# Mutating a nanobody against a LAMTOR5 protein

The target is late endosomal/lysosomal adaptor and MAPK and MTOR activator 5, from Neocallimastigaceae.

Target sequence: MENQFENTIQKYSSMEDVKGILVTDNNGLCLGCKGTINSNKAAYVSSLVNRAQSISLDNSKPTISIETDNTNFLISSENEIMVALAKQKMNN

Starting nanobody, numbered sequentially along the chain: QVQLVESGGGVVQPGRSLRLSCAASGSTSSIYNMGWYRQAPGKQRELVASIYIADGGINYADSVKGRFTISRDNSKNTMYLQMNSLKPEDTAVYYCYALVILDKTSNFLRLRLYWGQGTQVTVSS

Here is the predicted structure of the unmutated complex.
């Protein structure tokens, strides 16, 4: 059995502007994390996506971006897995 | 733009209660989610409680569940944190936050995070 979650973490953690990654399931169970996002954020990430789904017209799970002063977060989901990325904000 | 102002912090003995308030002003009609983080000296900021505006859904950190209650008064754009049975380990600066919708499509939700300036809560005998 391949370590699909480890491969996902390795792929995204090697990207230039990514400072943190968190992978969780729909129930907020942390499946893995690295960098500036720790596992105690897993329930919050799943909550954000699930609530966004509940207010969508087609019950879909949108990609969520969160802008902060120094960091942008990107959360996407596919196949019952949610990936949150913490990306350093680029100044040009 | 959203501005958040916390109040209600203070110094109390263990076992006592405090009620924090967070008044939101500005473009408050687009708030997606609000809540409270806290930061103790030498520690990272941690989520305490959150509330979703559309359906009133609530989350609590395990360490405060059963003791803290988050609520919101929609007519006043004010969120509250009732903190009962306070312990020394609850000592922290408490920050109100809001996630505000900047843009929404069927496939994409763009949010902006806003913070208050924080209010100190100190629990000591």
């Amino acid at each position: 059995m391949e370590n699909q979650f480890e491969n996902t973490i390795q792929k995204y953690s090697s990207m230039e502007d990514v400072k943190g990654i968190l992978v969780t399931d729909n129930n907020g169970l942390c499946l893995g994390c690295k960098g500036t996002i720790n596992s105690n954020k897993a329930a919050y990430v799943s909550s954000l996506v699930n609530r966004a789904q509940s207010i969508s017209l087609d019950n879909s799970k949108p990609t969520i971006s969160i802008e902060t002063d120094n960091t942008n977060f990107l959360i996407s989901s596919e196949n019952e897995i949610m990936v949150a990325l913490a990306k350093q904000k680029m100044n040009n | 733009q959203v501005q958040l102002v916390e109040s209600g912090g203070g110094v109390v003995q263990p076992g006592r209660s405090l009620r924090l308030s967070c008044a939101a002003s500005g473009s408050t009609s687009s708030i997606y989610n609000m809540g409270w983080y806290r930061q103790a000296p030498g520690k990272q900021r941690e989520l305490v409680a959150s509330i979703y505006i559309a359906d009133g859904g609530i989350n609590y950190a395990d360490s405060v569940k059963g003791r803290f209650t988050i609520s919101r008064d929609n007519s006043k754009n004010t969120m509250y944190l009732q903190m009962n049975s306070l312990k020394p380990e609850d000592t922290a600066v408490y920050y109100c936050y809001a996630l505000v919708i900047l843009d929404k499509t069927s496939n994409f939700l763009r949010l902006r995070l806003y913070w208050g300036q924080g209010t100190q809560v100190t629990v000591s005998s």

All the structures and binding effects described here are computed predictions, not measurements.

1. Is p.Lys104Ile/p.Leu111Phe likely to make the binder stickier toward the target? No, likely far less sticky. In the binder's CDR3 loop, Leu111 packs against target Ile64 and Ile66 and pairs its backbone with Ser65 and Glu67 on the same strand. The variant shifts its pose, bringing Phe111 to the target's Ser76–Val83 stretch and Ile104 to target Leu85. The ring may fit the original site poorly, though either mutation could be responsible. The starting design remains the parent sequence.

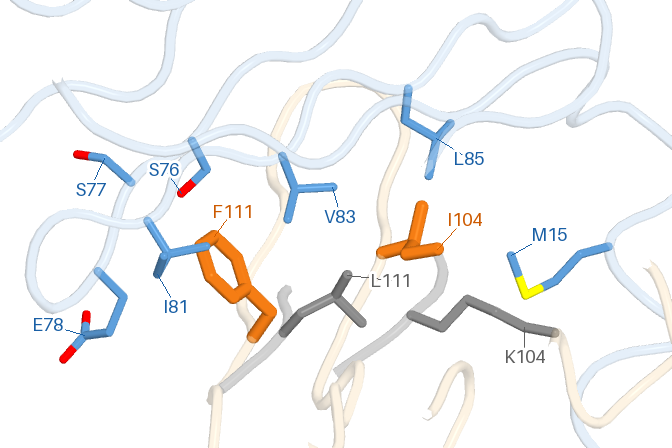
Mutations p.Lys104Ile/p.Leu111Phe near target Ile81, Val83 and Leu85, with the old binder overlaid on the new pose, old side chains gray, new ones orange and target residues blue. In every panel, a dashed line is a polar contact in that particular model; the text follows the consensus of the predictions, so the two can differ.

2. What's the predicted binding verdict on p.Tyr32Arg/p.Arg110Tyr? Unfavorable: much weaker binding, so both are dropped. In CDR1, Tyr32 hydrogen-bonds to the backbone of target helix residues Leu48 and Ala52, while binder Arg110 forms a salt bridge with target Glu67. The variant cannot be placed reliably, but losing that bridge or putting a charge beside a leucine could be costly.

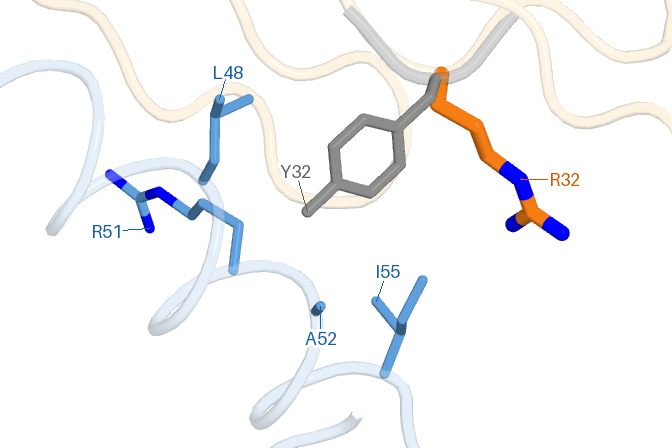
Mutation p.Tyr32Arg, overlaid on the parent pose, with target Leu48, Arg51, Ala52 and Ile55.

3. Is p.Asn33Glu predicted to improve on the parent sequence? Yes, an improvement, and it is carried forward. Asn33 in CDR1 hydrogen-bonds to target Tyr44, whereas Glu33 only grazes Tyr44 and Leu48. Binder Tyr32 also loses its hold on target Leu48, and framework Leu47 leaves Tyr44. These contacts do not explain the gain.

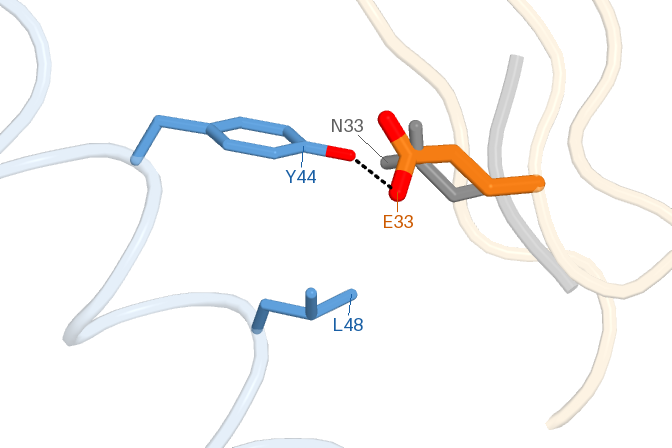
Mutation p.Asn33Glu beside target Tyr44 and Leu48.

4. Is p.Tyr52Trp likely to make the binder stickier? No, likely about the same, so the parent sequence stays. Tyr52 in CDR2 rests against target Arg51, and the larger tryptophan reaches target Ile55 as well. That extra nonpolar contact apparently adds little here.

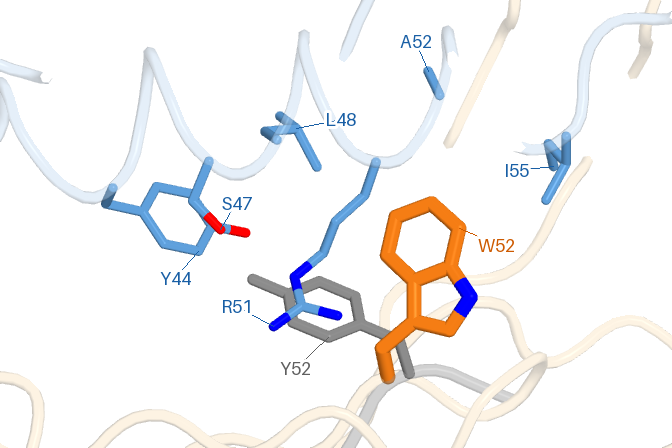
Mutation p.Tyr52Trp with target Ser47, Leu48, Arg51 and Ile55.

5. What verdict should we expect on p.Leu109Thr? Unfavorable: much weaker predicted binding, and leucine stays. Both versions of this CDR3 residue make backbone hydrogen bonds with target Thr63 and Ser65, but the shorter, more polar threonine loses the packing against target Ile64. Binder Tyr32 regains target Leu48 without rescuing the design. Strand pairing therefore seems to need hydrophobic support from the side chain.

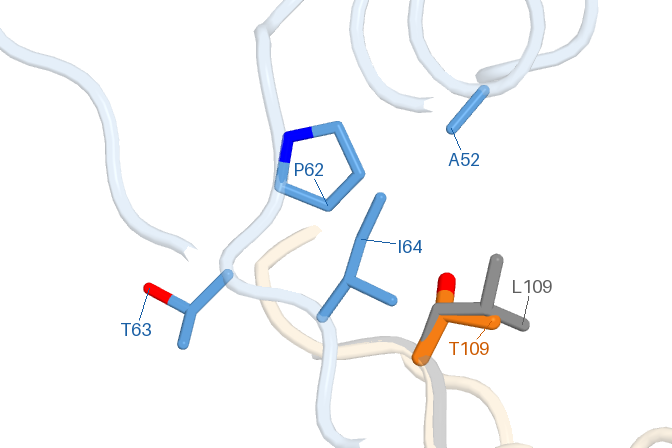
Mutation p.Leu109Thr among target Ala52, Pro62, Thr63 and Ile64.

6. Would you expect p.Tyr32Phe/p.Asn107Gly to improve on the parent sequence? Yes, a predicted improvement, and both are kept. Without the hydroxyl, binder Phe32 gives up a hydrogen bond to target Ala52 and nestles against Leu48, Arg51, Ala52 and Ile55, a largely nonpolar face of the helix. In CDR3, Gly107 preserves the backbone bond to target Thr63, Lys104 gains a hydrogen bond to the backbone of target Ile55, and Leu109 reaches target Ala52 and Pro62. Better ring burial and glycine's flexibility may both help, but their shares cannot be separated.

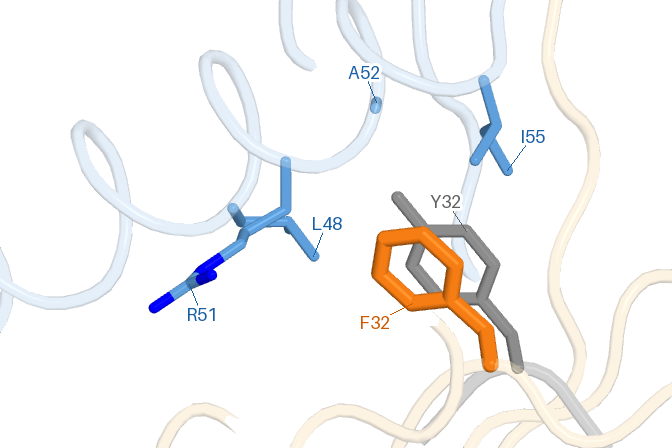
Mutation p.Tyr32Phe with target Leu48, Arg51, Ala52 and Ile55.

7. Is p.Leu111His likely to give a stickier binder? No, likely far less sticky, so it is discarded. The binder's leucine lies against target Ile64 and Ile66, and with histidine no dependable pose emerges. A polar ring is probably a poor partner for two isoleucines. The phenylalanine variant in trial 1 hints that shape may matter as well.

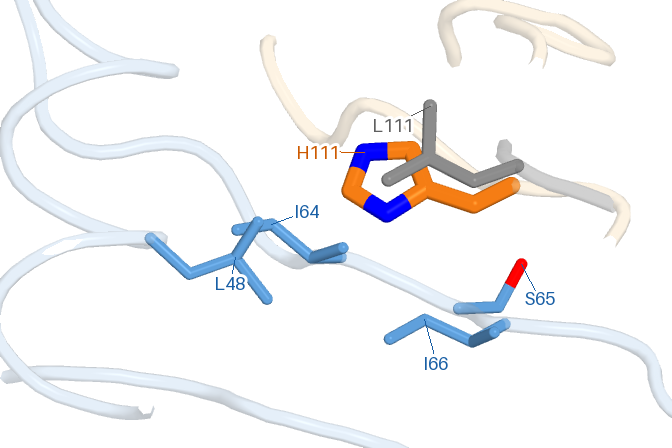
Mutation p.Leu111His, overlaid on the parent pose, with target Ile64, Ser65 and Ile66.

8. What's the computed binding verdict on p.Tyr52Trp/p.Lys104Leu? Indifferent: no real change, and the parent sequence stands. Binder Trp52 still meets target Arg51 but loses tyrosine's hydrogen bond to target Ser47. Binder Leu104 only brushes target Ile55, lacking the amine that bonded to its backbone. Binder Leu109 gains packing against target Ile64, perhaps offsetting those losses.

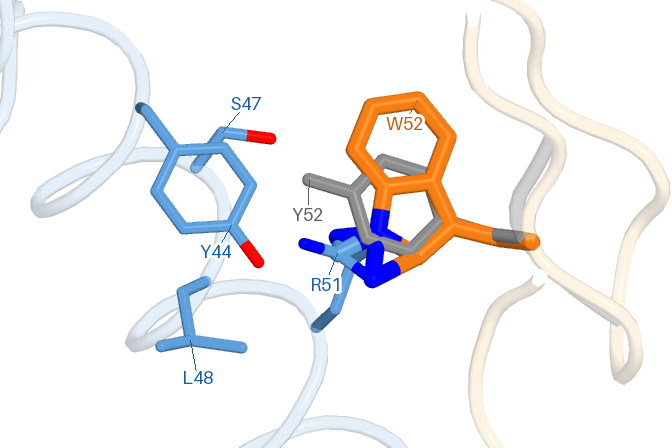
Mutation p.Tyr52Trp with target Tyr44, Ser47, Leu48 and Arg51.

9. Can you tell me whether p.Glu33Met/p.Thr105Phe/p.Gly107Tyr is predicted to be an improvement? No, a large step backward, and none is kept. In the current parent sequence, Glu33 both hydrogen-bonds to and packs against target Tyr44, while methionine merely skims target Leu48. In CDR3, Phe105 finds no lasting partner where threonine grazed target Leu57, and Tyr107 only retains the backbone bond to target Thr63. Losing the Tyr44 bond or crowding the loop may outweigh the helix contacts gained elsewhere.

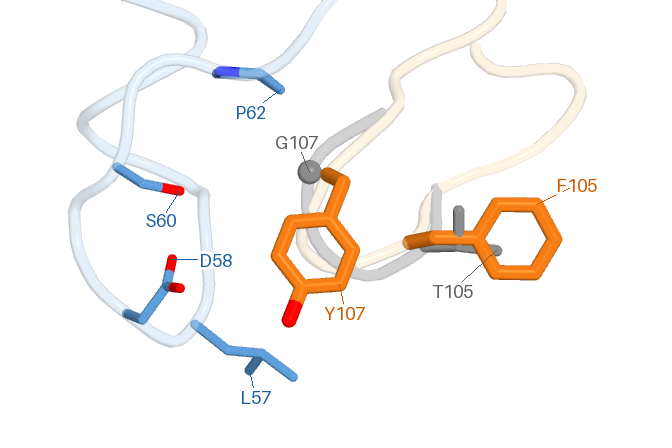
Mutations p.Thr105Phe/p.Gly107Tyr near target Leu57, Asp58, Ser60 and Pro62.

10. Is p.Ile101Leu/p.Phe108Asn likely to make the binder stickier? No, likely less sticky, so both are dropped. Binder residue 101 hardly reaches target Ile55 in either form. Binder Phe108, however, lies across target Thr63 and Ser65, whereas the small, polar asparagine only brushes Pro62 and Thr63. Losing the ring's cover over the strand is the likelier cause, though it is not tested alone.

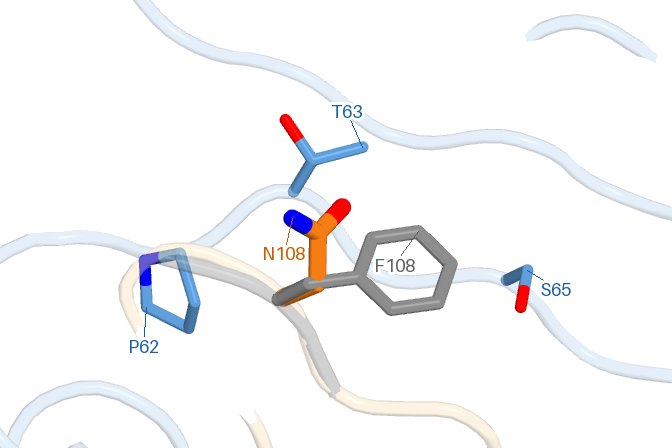
Mutation p.Phe108Asn beside target Pro62, Thr63 and Ser65.

11. What's the predicted verdict on p.Ser106Thr? Indifferent: no real change in binding, and serine stays. This CDR3 residue lightly touches target loop residues Leu57 and Asp58. With an extra methyl group, threonine packs against Asp58, but a small contact with a charged residue probably offers little.

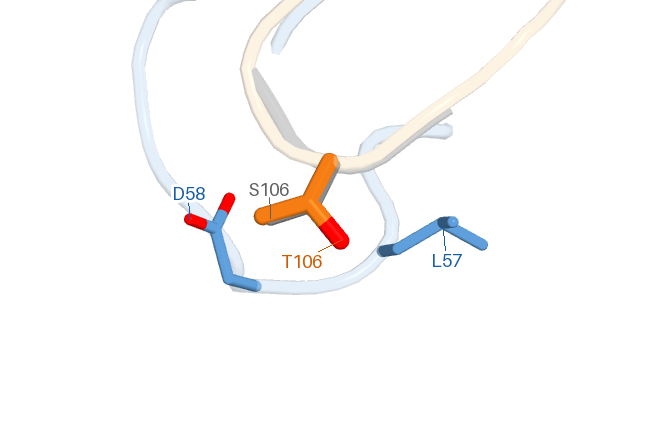
Mutation p.Ser106Thr beside target Leu57 and Asp58.

12. Is p.Tyr52Trp/p.Ala54Val/p.Lys104Leu predicted to improve on the parent sequence? Yes, an improvement, and all three are carried forward. Binder Trp52 trades the hydrogen bond to target Ser47 for packing along Tyr44, Ser47, Leu48 and Arg51. In CDR2, Val54 presses against target Arg51 and Ile55, where alanine scarcely reached Ile55. Binder Leu104 now packs against Ile55 too, and binder Arg112 gains a salt bridge with target Glu67. Only valine distinguishes this variant from trial 8, so it makes the difference in this combination, perhaps by completing a hydrophobic patch over the helix.

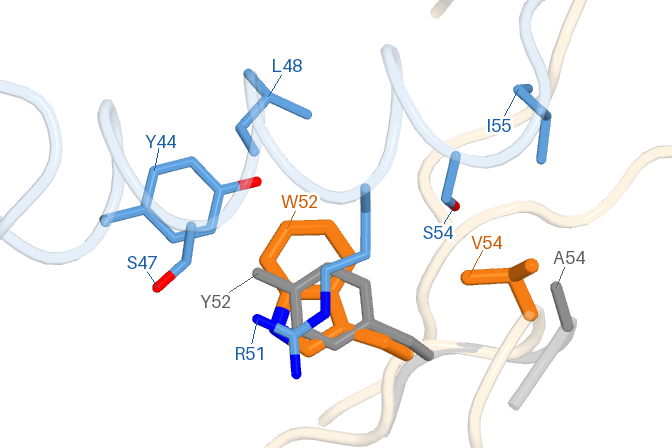
Mutations p.Tyr52Trp/p.Ala54Val with target Tyr44, Ser47, Leu48, Arg51 and Ile55.

13. Is p.Phe32Glu/p.Glu33Ser/p.Phe108Leu likely to give a stickier binder? No, likely far less sticky, and the parent sequence is retained. The binder loses the rings covering the target's helix and strand, along with the glutamate that bonds to target Tyr44. With no trustworthy pose the cause is uncertain, although a carboxylate would seem ill suited to target Leu48 and Ile55.

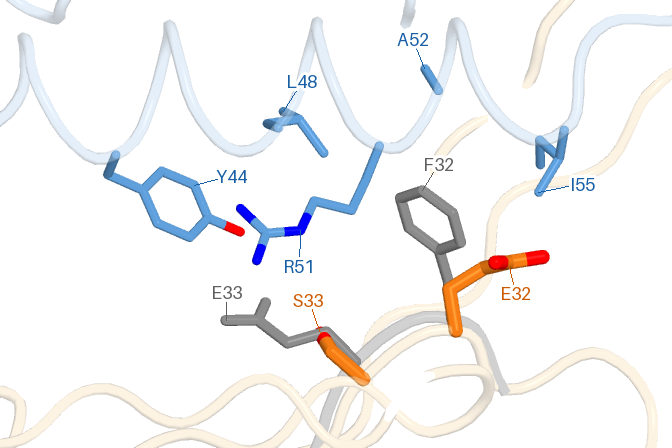
Mutations p.Phe32Glu/p.Glu33Ser, overlaid on the parent pose, with target Tyr44, Leu48 and Ile55.

14. What's the modelled binding verdict on p.Phe32Tyr/p.Glu33Asn? Unfavorable: weaker binding, so neither reversion is kept. Binder Tyr32 retains the helix packing and adds hydrogen bonds to the backbone of target Leu48 and Ala52, while binder Asn33 still engages target Tyr44. Farther away, binder Arg112 loses its salt bridge with target Glu67. That loss or the cost of burying a hydroxyl might contribute, and trial 3 already favors glutamate over asparagine. More hydrogen bonds need not mean a better design.

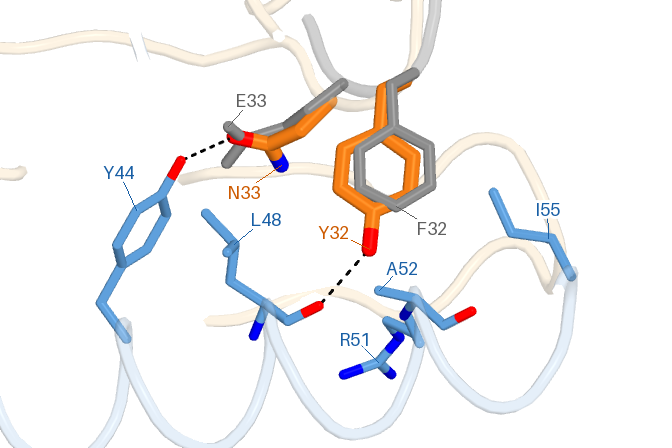
Mutations p.Phe32Tyr/p.Glu33Asn with target Tyr44, Leu48 and Ala52.

15. Would you expect p.Phe32His/p.Trp52Gln/p.Arg112Tyr to be an improvement? No, a large predicted step backward, and all are discarded. Two binder rings that cover the target helix around Leu48 and Arg51 give way to more polar groups, and the charge that pairs with target Glu67 disappears. Any of these could matter, but the variant has no reliable pose to inspect.

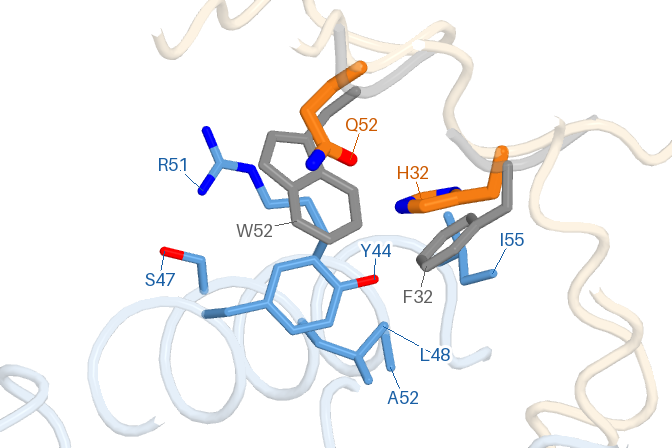
Mutations p.Phe32His/p.Trp52Gln, overlaid on the parent pose, with target Tyr44, Leu48, Arg51 and Ile55.

16. Is p.Phe32Gln/p.Leu104Val/p.Gly107Asn likely to make the binder stickier? No, likely far less sticky, so the parent sequence holds. Binder Gln32 and Val104 only graze target Ile55, although Asn107 keeps the backbone bond to target Thr63. CDR2 loosens too, with Trp52 leaving target Ser47 and Val54 leaving target Arg51 and Ile55. This suggests that the nonpolar side chains over the helix support one another.

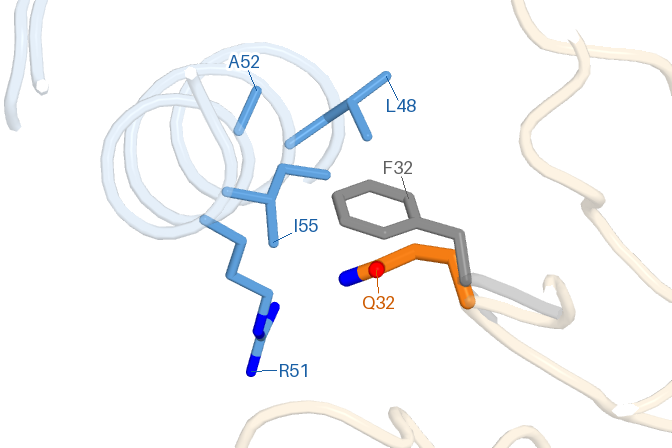
Mutation p.Phe32Gln with target Leu48, Arg51, Ala52 and Ile55.

17. What's the predicted binding verdict on p.Leu104Ala? Indifferent: no real change, and leucine stays. The short alanine makes no lasting contact where leucine met target Ile55, and binder Leu109 loses its packing against target Ile64. Leucine at 104 thus seems dispensable, and the setback in trial 5 may involve more than the Ile64 contact alone.

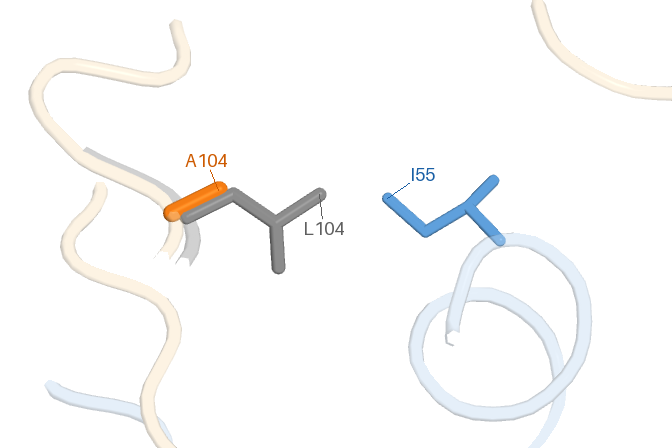
Mutation p.Leu104Ala beside target Ile55.

The best design comes from trial 12 and is predicted to be far better than the starting nanobody. It carries p.Tyr32Phe/p.Asn33Glu/p.Tyr52Trp/p.Ala54Val/p.Lys104Leu/p.Asn107Gly, and its interface is modelled with confidence.

Final sequence: QVQLVESGGGVVQPGRSLRLSCAASGSTSSIFEMGWYRQAPGKQRELVASIWIVDGGINYADSVKGRFTISRDNSKNTMYLQMNSLKPEDTAVYYCYALVILDLTSGFLRLRLYWGQGTQVTVSS

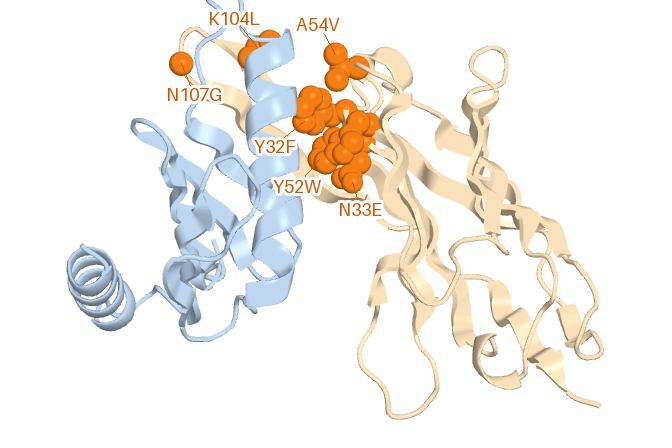
The whole final complex, with the target pale blue, the binder pale orange and side chains that differ from the start as orange spheres.

So what does this target want from a binder? Along its Thr63–Glu67 strand, the predictions favor backbone pairing with CDR3 residues 107, 109, 111 and 113, supported by leucines at 109 and 111 and probably an aromatic ring at 108. The two leucines have the clearest evidence, since a polar replacement of either alone is heavily penalized. Binder Arg112 supplies a complementary charge for target Glu67.

Over the target's Tyr44–Ile55 helix, the predictions favor a nonpolar cluster of binder Phe32, Trp52 and Val54, with Glu33 beside target Tyr44. Tryptophan appears in an improved design only together with the valine. Binder positions 104 and 106 look more forgiving. The changes to avoid are polar residues at binder positions 109 and 111 and, judging from combined mutations, a bulky ring at 111 or a charged or strongly polar side chain at 32.